The target is a bacterial DUF7718 domain-containing protein.

Target sequence: MKFVVQLEVWVKEHWHPAIRYDTAHGFAHCDILHYGGKVEKVRMPALDYKEALTYADEDLEQNWQAYRERYMKEVPHDG

Starting nanobody binder, numbered sequentially like the target: QVQLQESGGGLVQPGGSLRLSCAASGTIVSRIIMGWYRQAPGKERELVASIFRRGGTNYAESVEGRFTISRDNVKNTLYLQMNSLKPEDTAMYYCRDFVSGSWGQGTQVTVSS

Predicted complex (target, then binder):
């Protein structure tokens, strides 16, 4: 099973991904996406894709607010 | 607010061992994705070990079999056990909370022959 699960945040009239779990490149991985385009790639443990999907859903359910807050702190304010 | 405090670095001979600690506050280490990075002089910071919420781990090839990431949920602390240290492991080591994006201040590990 292949999947993409991501959290998006609303910034300056656009939705931006802040974290993405997916199976691109033949293995499950976690991308931490930063304002401005930098991507930190974290390879997931050796899980089958069903287990990796369950993990991704649980992580976002538990931590979505903290991921959003991290992303929002990176956004320049107009002051 | 998440705060991370590393300790346990020092000077050690090749083949020696060290255990780094990262005490966390403002978050719960068992609920987040955490890792250890290192940065040698003149190099970019590199991820050496990560631990996921359910305890799954991953390691850089250069340290696999020698380093072990773990955590103590009671003490709310992340660890990096470093065995069979080599001069190439000399670097500033940083704890990171991937969820909040927070870094610790770093602890120096020096492996000299």
């Amino acid at each position: 099973m292949k999947f993409v699960v991501q959290l998006e945040v609303w910034v300056k009239e656009h939705w931006h991904p802040a974290i993405r779990y997916d199976t691109a490149h033949g293995f499950a991985h976690c991308d931490i996406l930063h304002y401005g385009g930098k991507v930190e790639k974290v390879r997931m443990p050796a899980l089958d894709y069903k287990e990796a999907l369950t993990y991704a859903d649980e992580d976002l359910e538990q931590n979505w607010q903290a991921y959003r807050e991290r992303y929002m702190k990176e956004v320049p304010h107009d002051g | 607010q998440v705060q991370l405090q590393e300790s346990g670095g020092g000077l050690v001979q090749p083949g020696g061992s060290l255990r780094l600690s990262c005490a966390a506050s403002g978050t719960i280490v068992s609920r987040i994705i955490m890792g250890w990075y290192r940065q040698a002089p003149g190099k970019e910071r590199e991820l050496v070990a990560s631990i996921f919420r359910r305890g799954g781990t991953n390691y850089a090839e250069s340290v696999e079999g020698r380093f072990t990431i773990s955590r103590d949920n009671v003490k709310n602390t992340l660890y990096l056990q470093m065995n069979s240290l080599k001069p190439e492991d000399t670097a500033m080591y940083y704890c990171r909370d991937f969820v909040s994006g927070s870094w610790g201040q770093g602890t120096q590990v020096t492996v000299s022959s």

All structures and binding effects here are model predictions, so experiments might show something different.

## Mutant 1

How would you rate G56M with T57L, both in the binder's CDR2?

Prediction: Harmful, most likely. G56 and T57 only graze the target's loop residue P45, and the mutant has no reliable pose. Larger side chains may crowd this spot, but the two effects cannot be separated. The starting design remains the template.

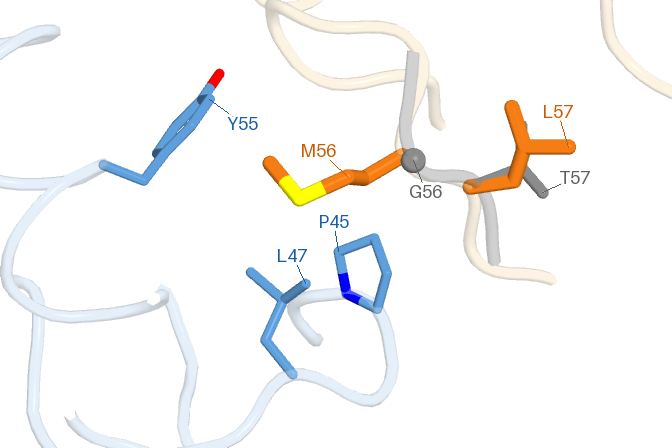
G56M and T57L near target P45, L47 and Y55, with old side chains gray, new ones orange and target residues blue. In every panel, a dashed line is a polar contact in that particular model; the discussion ignores those that don't recur across predictions.

## Mutant 2

Does I32V in CDR1, together with F52W in CDR2, help or hurt?

Prediction: Helps. Binder position 32 only brushes target N63 either way. W52 keeps F52's packing against target V42, M44, P45 and Y55, gives up R43 and reaches the strand residues Y21 and C30. Binder framework residue Y37 loses its hydrogen bond to target E40. The larger ring plausibly fills this hydrophobic patch better, though neither substitution is tested alone. Both enter the template.

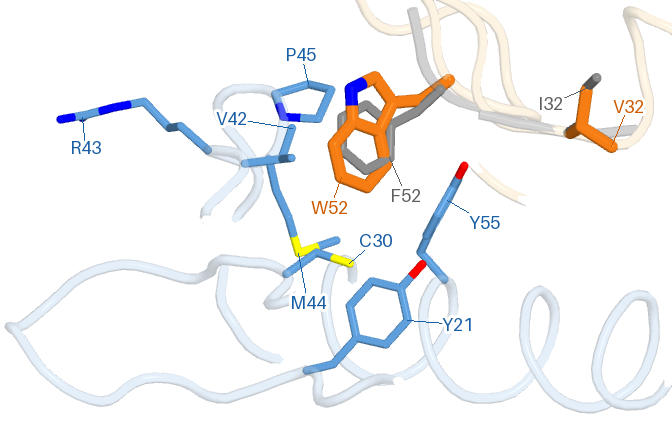
F52W and I32V, with target Y21, C30, V42, M44 and Y55.

## Mutant 3

Would you estimate that I33S in CDR1 with V99T in CDR3 strengthens, weakens or preserves binding?

Prediction: Weakens it, by this estimate. Binder I33 lies at the fringe of target Y21, Y55, D59 and Y67, while V99 rests against helical N63, A66 and Y67. With both made polar, no dependable pose emerges. Lost hydrophobic character could be the cause, and the template stays.

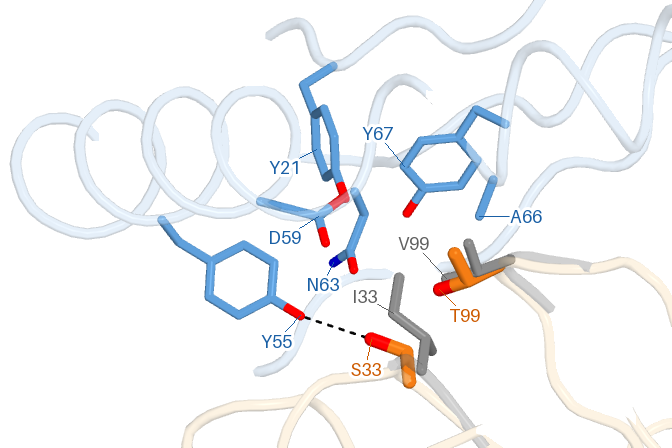
V99T and I33S, with target Y21, Y55, A66 and Y67.

## Mutant 4

How would you rate R31H in CDR1 combined with W52I in CDR2?

Prediction: Very harmful, most likely. In the template, R31 bonds to target N63 through its backbone and W52 covers the hydrophobic patch. The mutant cannot be placed with confidence. Isoleucine probably cannot replace the broad ring, although H31 may contribute. Neither is kept.

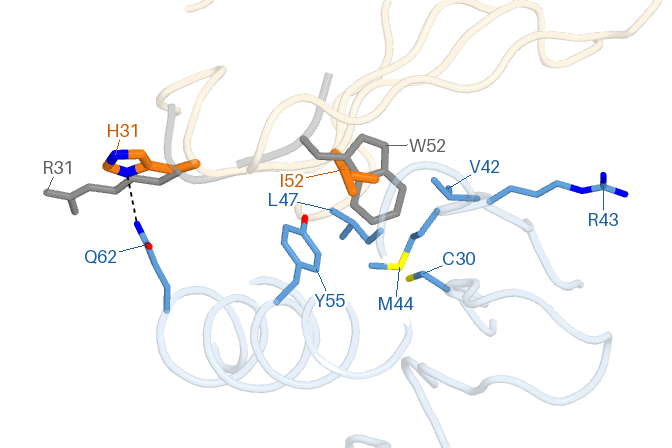
W52I and R31H, with target V42, M44, Y55 and Q62.

## Mutant 5

Does the CDR2 pair W52Y and N58D help or hurt?

Prediction: Hurts badly. The template's N58 hydrogen-bonds to the backbone of target R43 and M44, beside the patch under W52. The mutant has no trustworthy pose. Aspartate lacks asparagine's donor group, and tyrosine brings a hydroxyl to a greasy surface, so either could be responsible. Both are dropped.

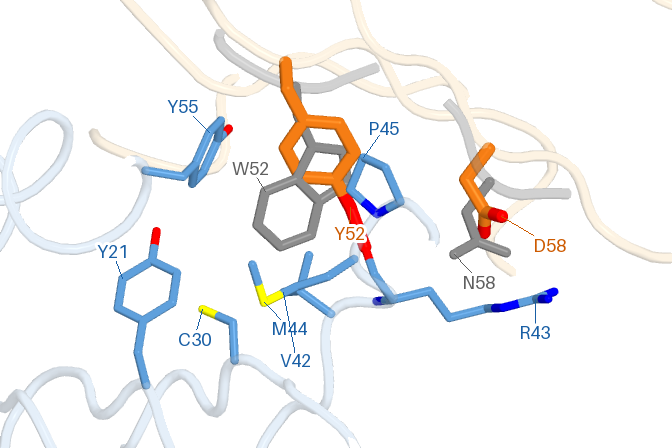
W52Y and N58D, with target Y21, V42, R43, M44 and Y55.

## Mutant 6

What is your best estimate for R53N in CDR2: stronger, weaker or unchanged binding?

Prediction: Much stronger, by this estimate. R53 packs against target Y55, bonds to it through the binder backbone and forms a salt bridge with E58. N53 instead hydrogen-bonds to Y55's backbone and sits against D59. Binder R54 gains packing on target T54 and E58, and G56 gains a backbone hydrogen bond to Y55. The shorter side chain seems to let the whole loop settle against the helix, outweighing the lost salt bridge. R53N joins the template.

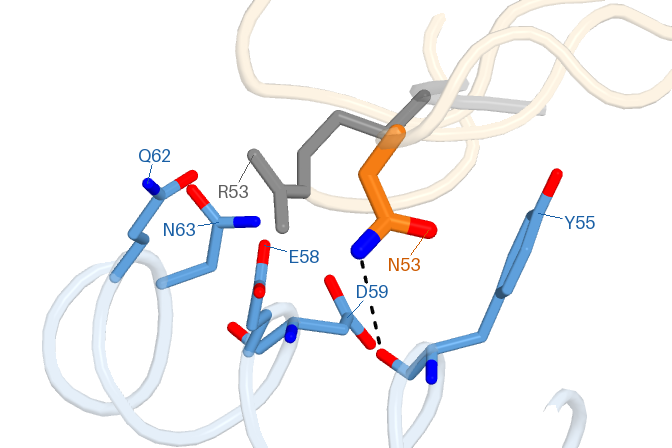
R53N beside target Y55, E58 and D59.

## Mutant 7

How would you rate N58G in CDR2?

Prediction: Harmful, most likely. N58 packs against target R43 and hydrogen-bonds to the backbone of R43 and M44, whereas G58 makes no lasting contact. The amide appears to anchor the binder to this target loop, so the template keeps N58.

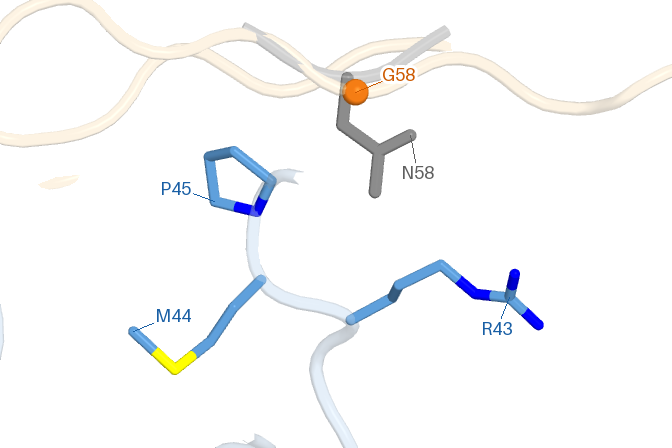
N58G beside target R43, M44 and P45.

## Mutant 8

Does G55W in CDR2 help or hurt?

Prediction: Hurts badly. Binder G55 hardly reaches target Y55, while W55 packs against L47, E51, T54 and Y55. However, binder W52 loses target Y21, and N53 loses both its hydrogen bond to Y55's backbone and its contact with D59. The bulky ring probably shifts the loop out of its seat. G55 stays.

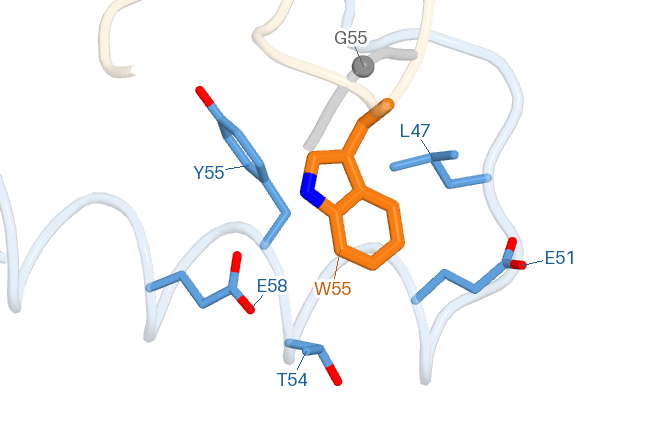
G55W among target L47, E51, T54 and Y55.

## Mutant 9

Would you expect V99S in CDR3 to strengthen, weaken or preserve binding?

Prediction: Preserves it, by this estimate. V99 lies against target N63, A66 and Y67, and S99 retains only Y67. That packing seems dispensable, which hints that I33S was the costlier substitution in mutant 3. The template keeps V99.

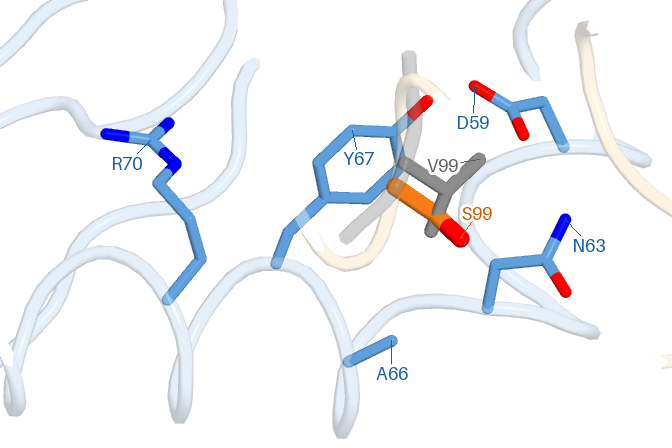
V99S facing target N63, A66 and Y67.

## Mutant 10

How would you rate R31K in CDR1?

Prediction: Neutral, most likely. Both residues hydrogen-bond to target N63 through their backbone, so swapping one long, positive side chain for another plausibly matters little. The template is unchanged.

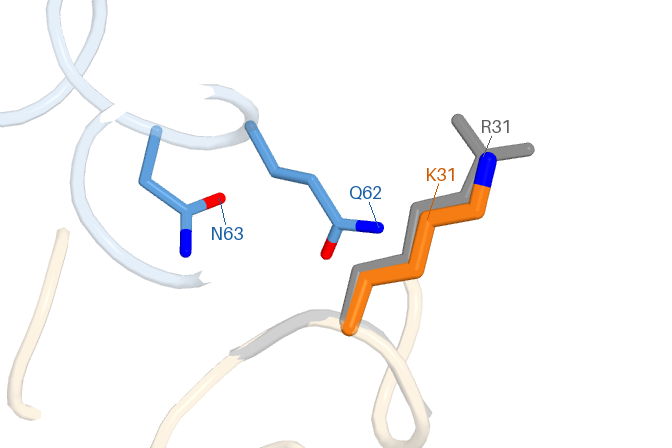
R31K near target Q62 and N63.

## Mutant 11

Does G56I in CDR2 help or hurt?

Prediction: Hurts badly. I56 trades glycine's backbone hydrogen bond to target Y55 for packing on P45. Binder N53 gains packing on Y55 and N58 on P45, but N53 loses its hydrogen bond and its D59 contact, and R54 leaves target T54. A branched side chain apparently disturbs the loop's fit, so G56 remains.

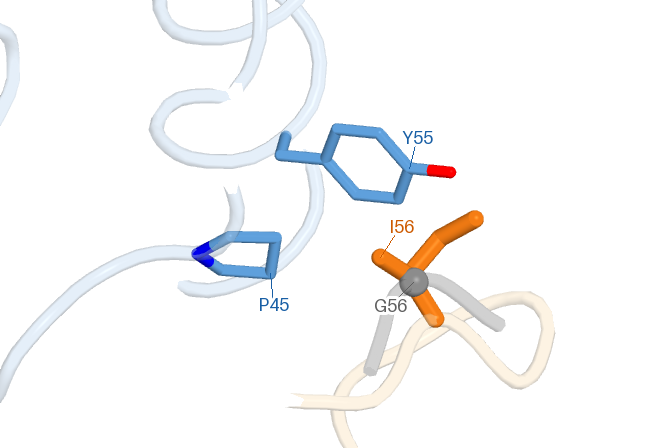
G56I beside target P45 and Y55.

## Mutant 12

By your best estimate, does S100W in CDR3 strengthen, weaken or preserve binding?

Prediction: Preserves it, by this estimate. S100 just skims target R70, while W100 lies against A66 and E69. This site may be too exposed for extra packing to pay off. The substitution is not carried forward.

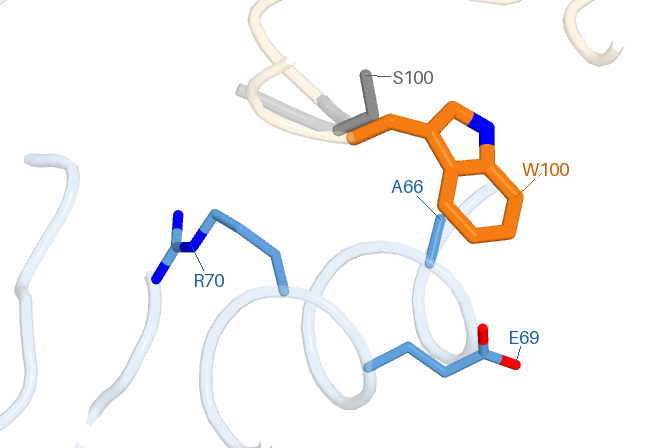
S100W near target A66, E69 and R70.

## Mutant 13

How would you rate G56L in CDR2?

Prediction: Very harmful, most likely. L56 packs against target P45, L47 and Y55 but lacks glycine's hydrogen bond. Binder Y37 regains its bond to target E40. Binder N53 now packs on Y55 and bonds to it through its own backbone, losing its earlier bond to Y55's backbone and its D59 contact, while R54 loses target T54. As with isoleucine, bulk seems to unseat the loop. The template stands.

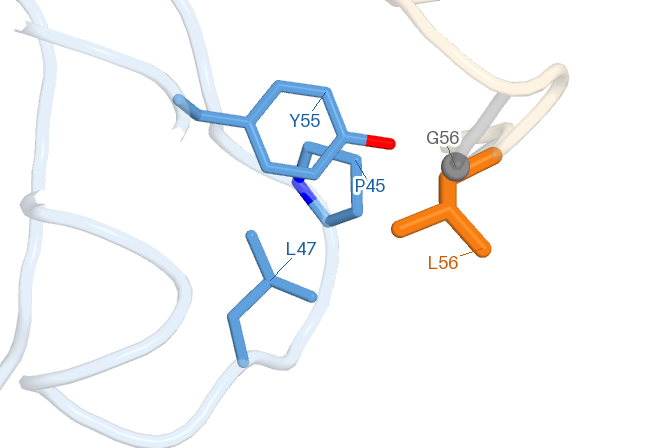
G56L among target P45, L47 and Y55.

## Mutant 14

Does G56S in CDR2 help or hurt?

Prediction: Hurts, though less than isoleucine or leucine. S56 keeps the backbone hydrogen bond to target Y55, adds a side-chain bond to it and packs on P45 and Y55. Binder R54 also gains a backbone bond to Y55, and N58 reaches P45. These gains do not explain the result. The loop may need a backbone shape that glycine adopts most easily, and G56 is retained.

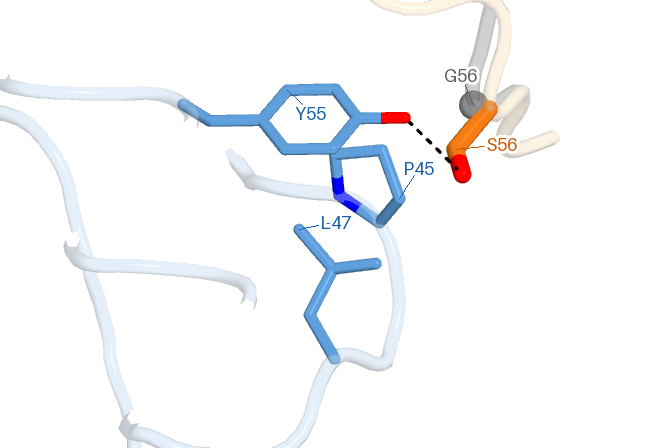
G56S beside target P45, L47 and Y55.

## Mutant 15

What is your best estimate for S100F in CDR3: stronger, weaker or unchanged binding?

Prediction: About unchanged, by this estimate. F100 packs on target A66, where serine only brushed R70, and binder N58 gains packing on target M44. Like tryptophan, this ring appears to be tolerated without benefit. The template keeps S100.

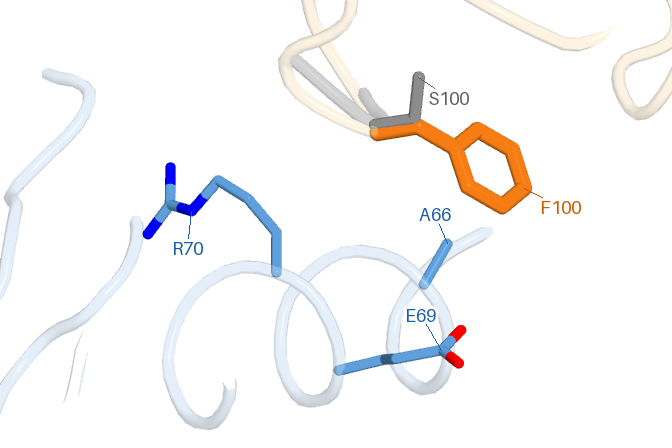
S100F near target A66, E69 and R70.

## Mutant 16

How would you rate R31K in CDR1 together with R54G in CDR2?

Prediction: Very harmful, most likely. K31 keeps the backbone bond to target N63 and was neutral alone, which points to R54G. R54 lies along target T54, Y55 and E58 and forms a salt bridge with E58, while G54 offers only a backbone bond to Y55. Binder N53 also loses its hold on Y55 and D59. Arginine's length and charge probably secure the loop, and the template is unchanged.

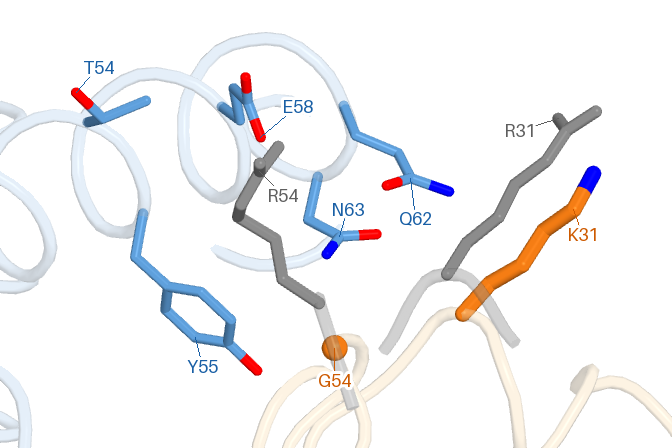
R54G and R31K, with target T54, Y55, E58 and N63.

## Mutant 17

Does the CDR2 pair N53Y and T57Q help or hurt?

Prediction: Hurts badly. Y53 spreads over target Y55, E58, D59 and Q62, and hydrogen-bonds to the backbone of D59 instead of Y55. Q57, like threonine, only grazes target P45. Binder Y37 regains its bond to target E40, but R54 loses packing on T54 and E58, and G56 loses its bond to Y55. This reverses the gains that came with R53N, suggesting that bulk at position 53 is the problem, though T57Q is not tested alone. Neither is adopted.

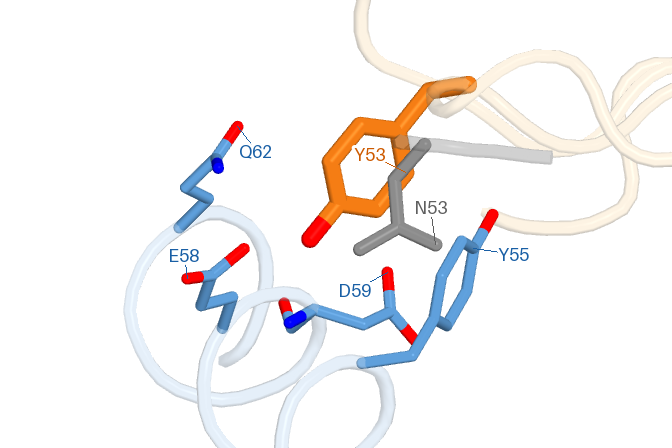
N53Y against target Y55, E58, D59 and Q62.

## Mutant 18

Would you estimate that F98L in CDR3 strengthens, weakens or preserves binding?

Prediction: Strengthens it, by this estimate. The template's F98 packs on target V42 and makes a backbone hydrogen bond to R70. L98 gives up that bond but packs on both I32 and V42 of the target's strands. Binder N58 gains packing on target M44 and loses its bond to R43's backbone. The smaller, flexible leucine may fit these aliphatic residues better than a flat ring. F98L enters the template.

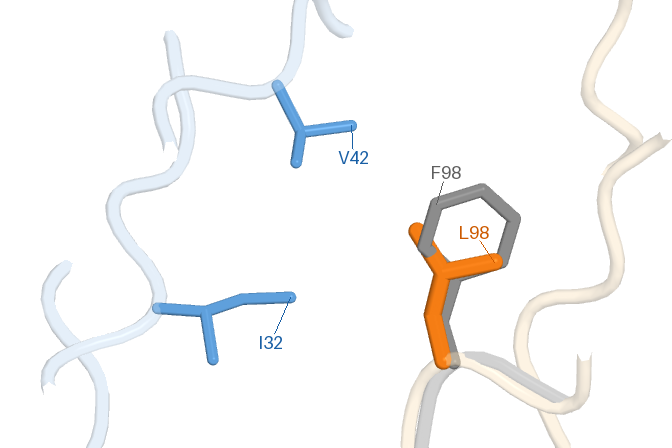
F98L against target I32 and V42.

## What the target wants

The best design carries I32V, F52W, R53N and F98L. It has a confidently modelled interface and is predicted to bind far better than the starting nanobody.

Final sequence: QVQLQESGGGLVQPGGSLRLSCAASGTIVSRVIMGWYRQAPGKERELVASIWNRGGTNYAESVEGRFTISRDNVKNTLYLQMNSLKPEDTAMYYCRDLVSGSWGQGTQVTVSS

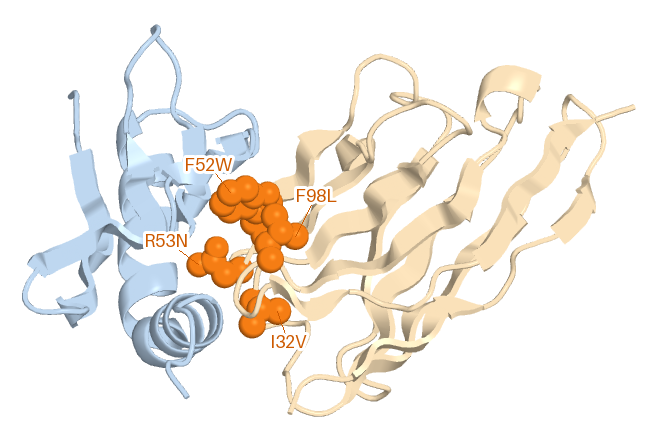
The final complex, with the target pale blue, the binder pale orange and side chains that differ from the start as orange spheres.

The predictions favor an interface carried mainly by the binder's CDR2. They prefer tryptophan at position 52 over target Y21, C30, V42, M44, P45 and Y55, although every substitution there came paired with another. They favor a compact asparagine at 53 bonding to target Y55's backbone, arginine at 54 pairing with target E58, glycines at 55 and 56, and asparagine at 58 holding the backbone of target M44.

In CDR3, the models favor leucine at 98 against target I32 and V42. Binder R96 forms a salt bridge with target E40, but is never varied. Lysine at 31, serine at 99 and aromatic rings at 100 are each tolerated without predicted gain.

The predictions argue against bulk at binder positions 53 and 55, replacing G56 even with serine, and removing the side chain of R54 or N58. Added contacts tend to lower predicted binding when they come at the cost of CDR2's fit around target Y55.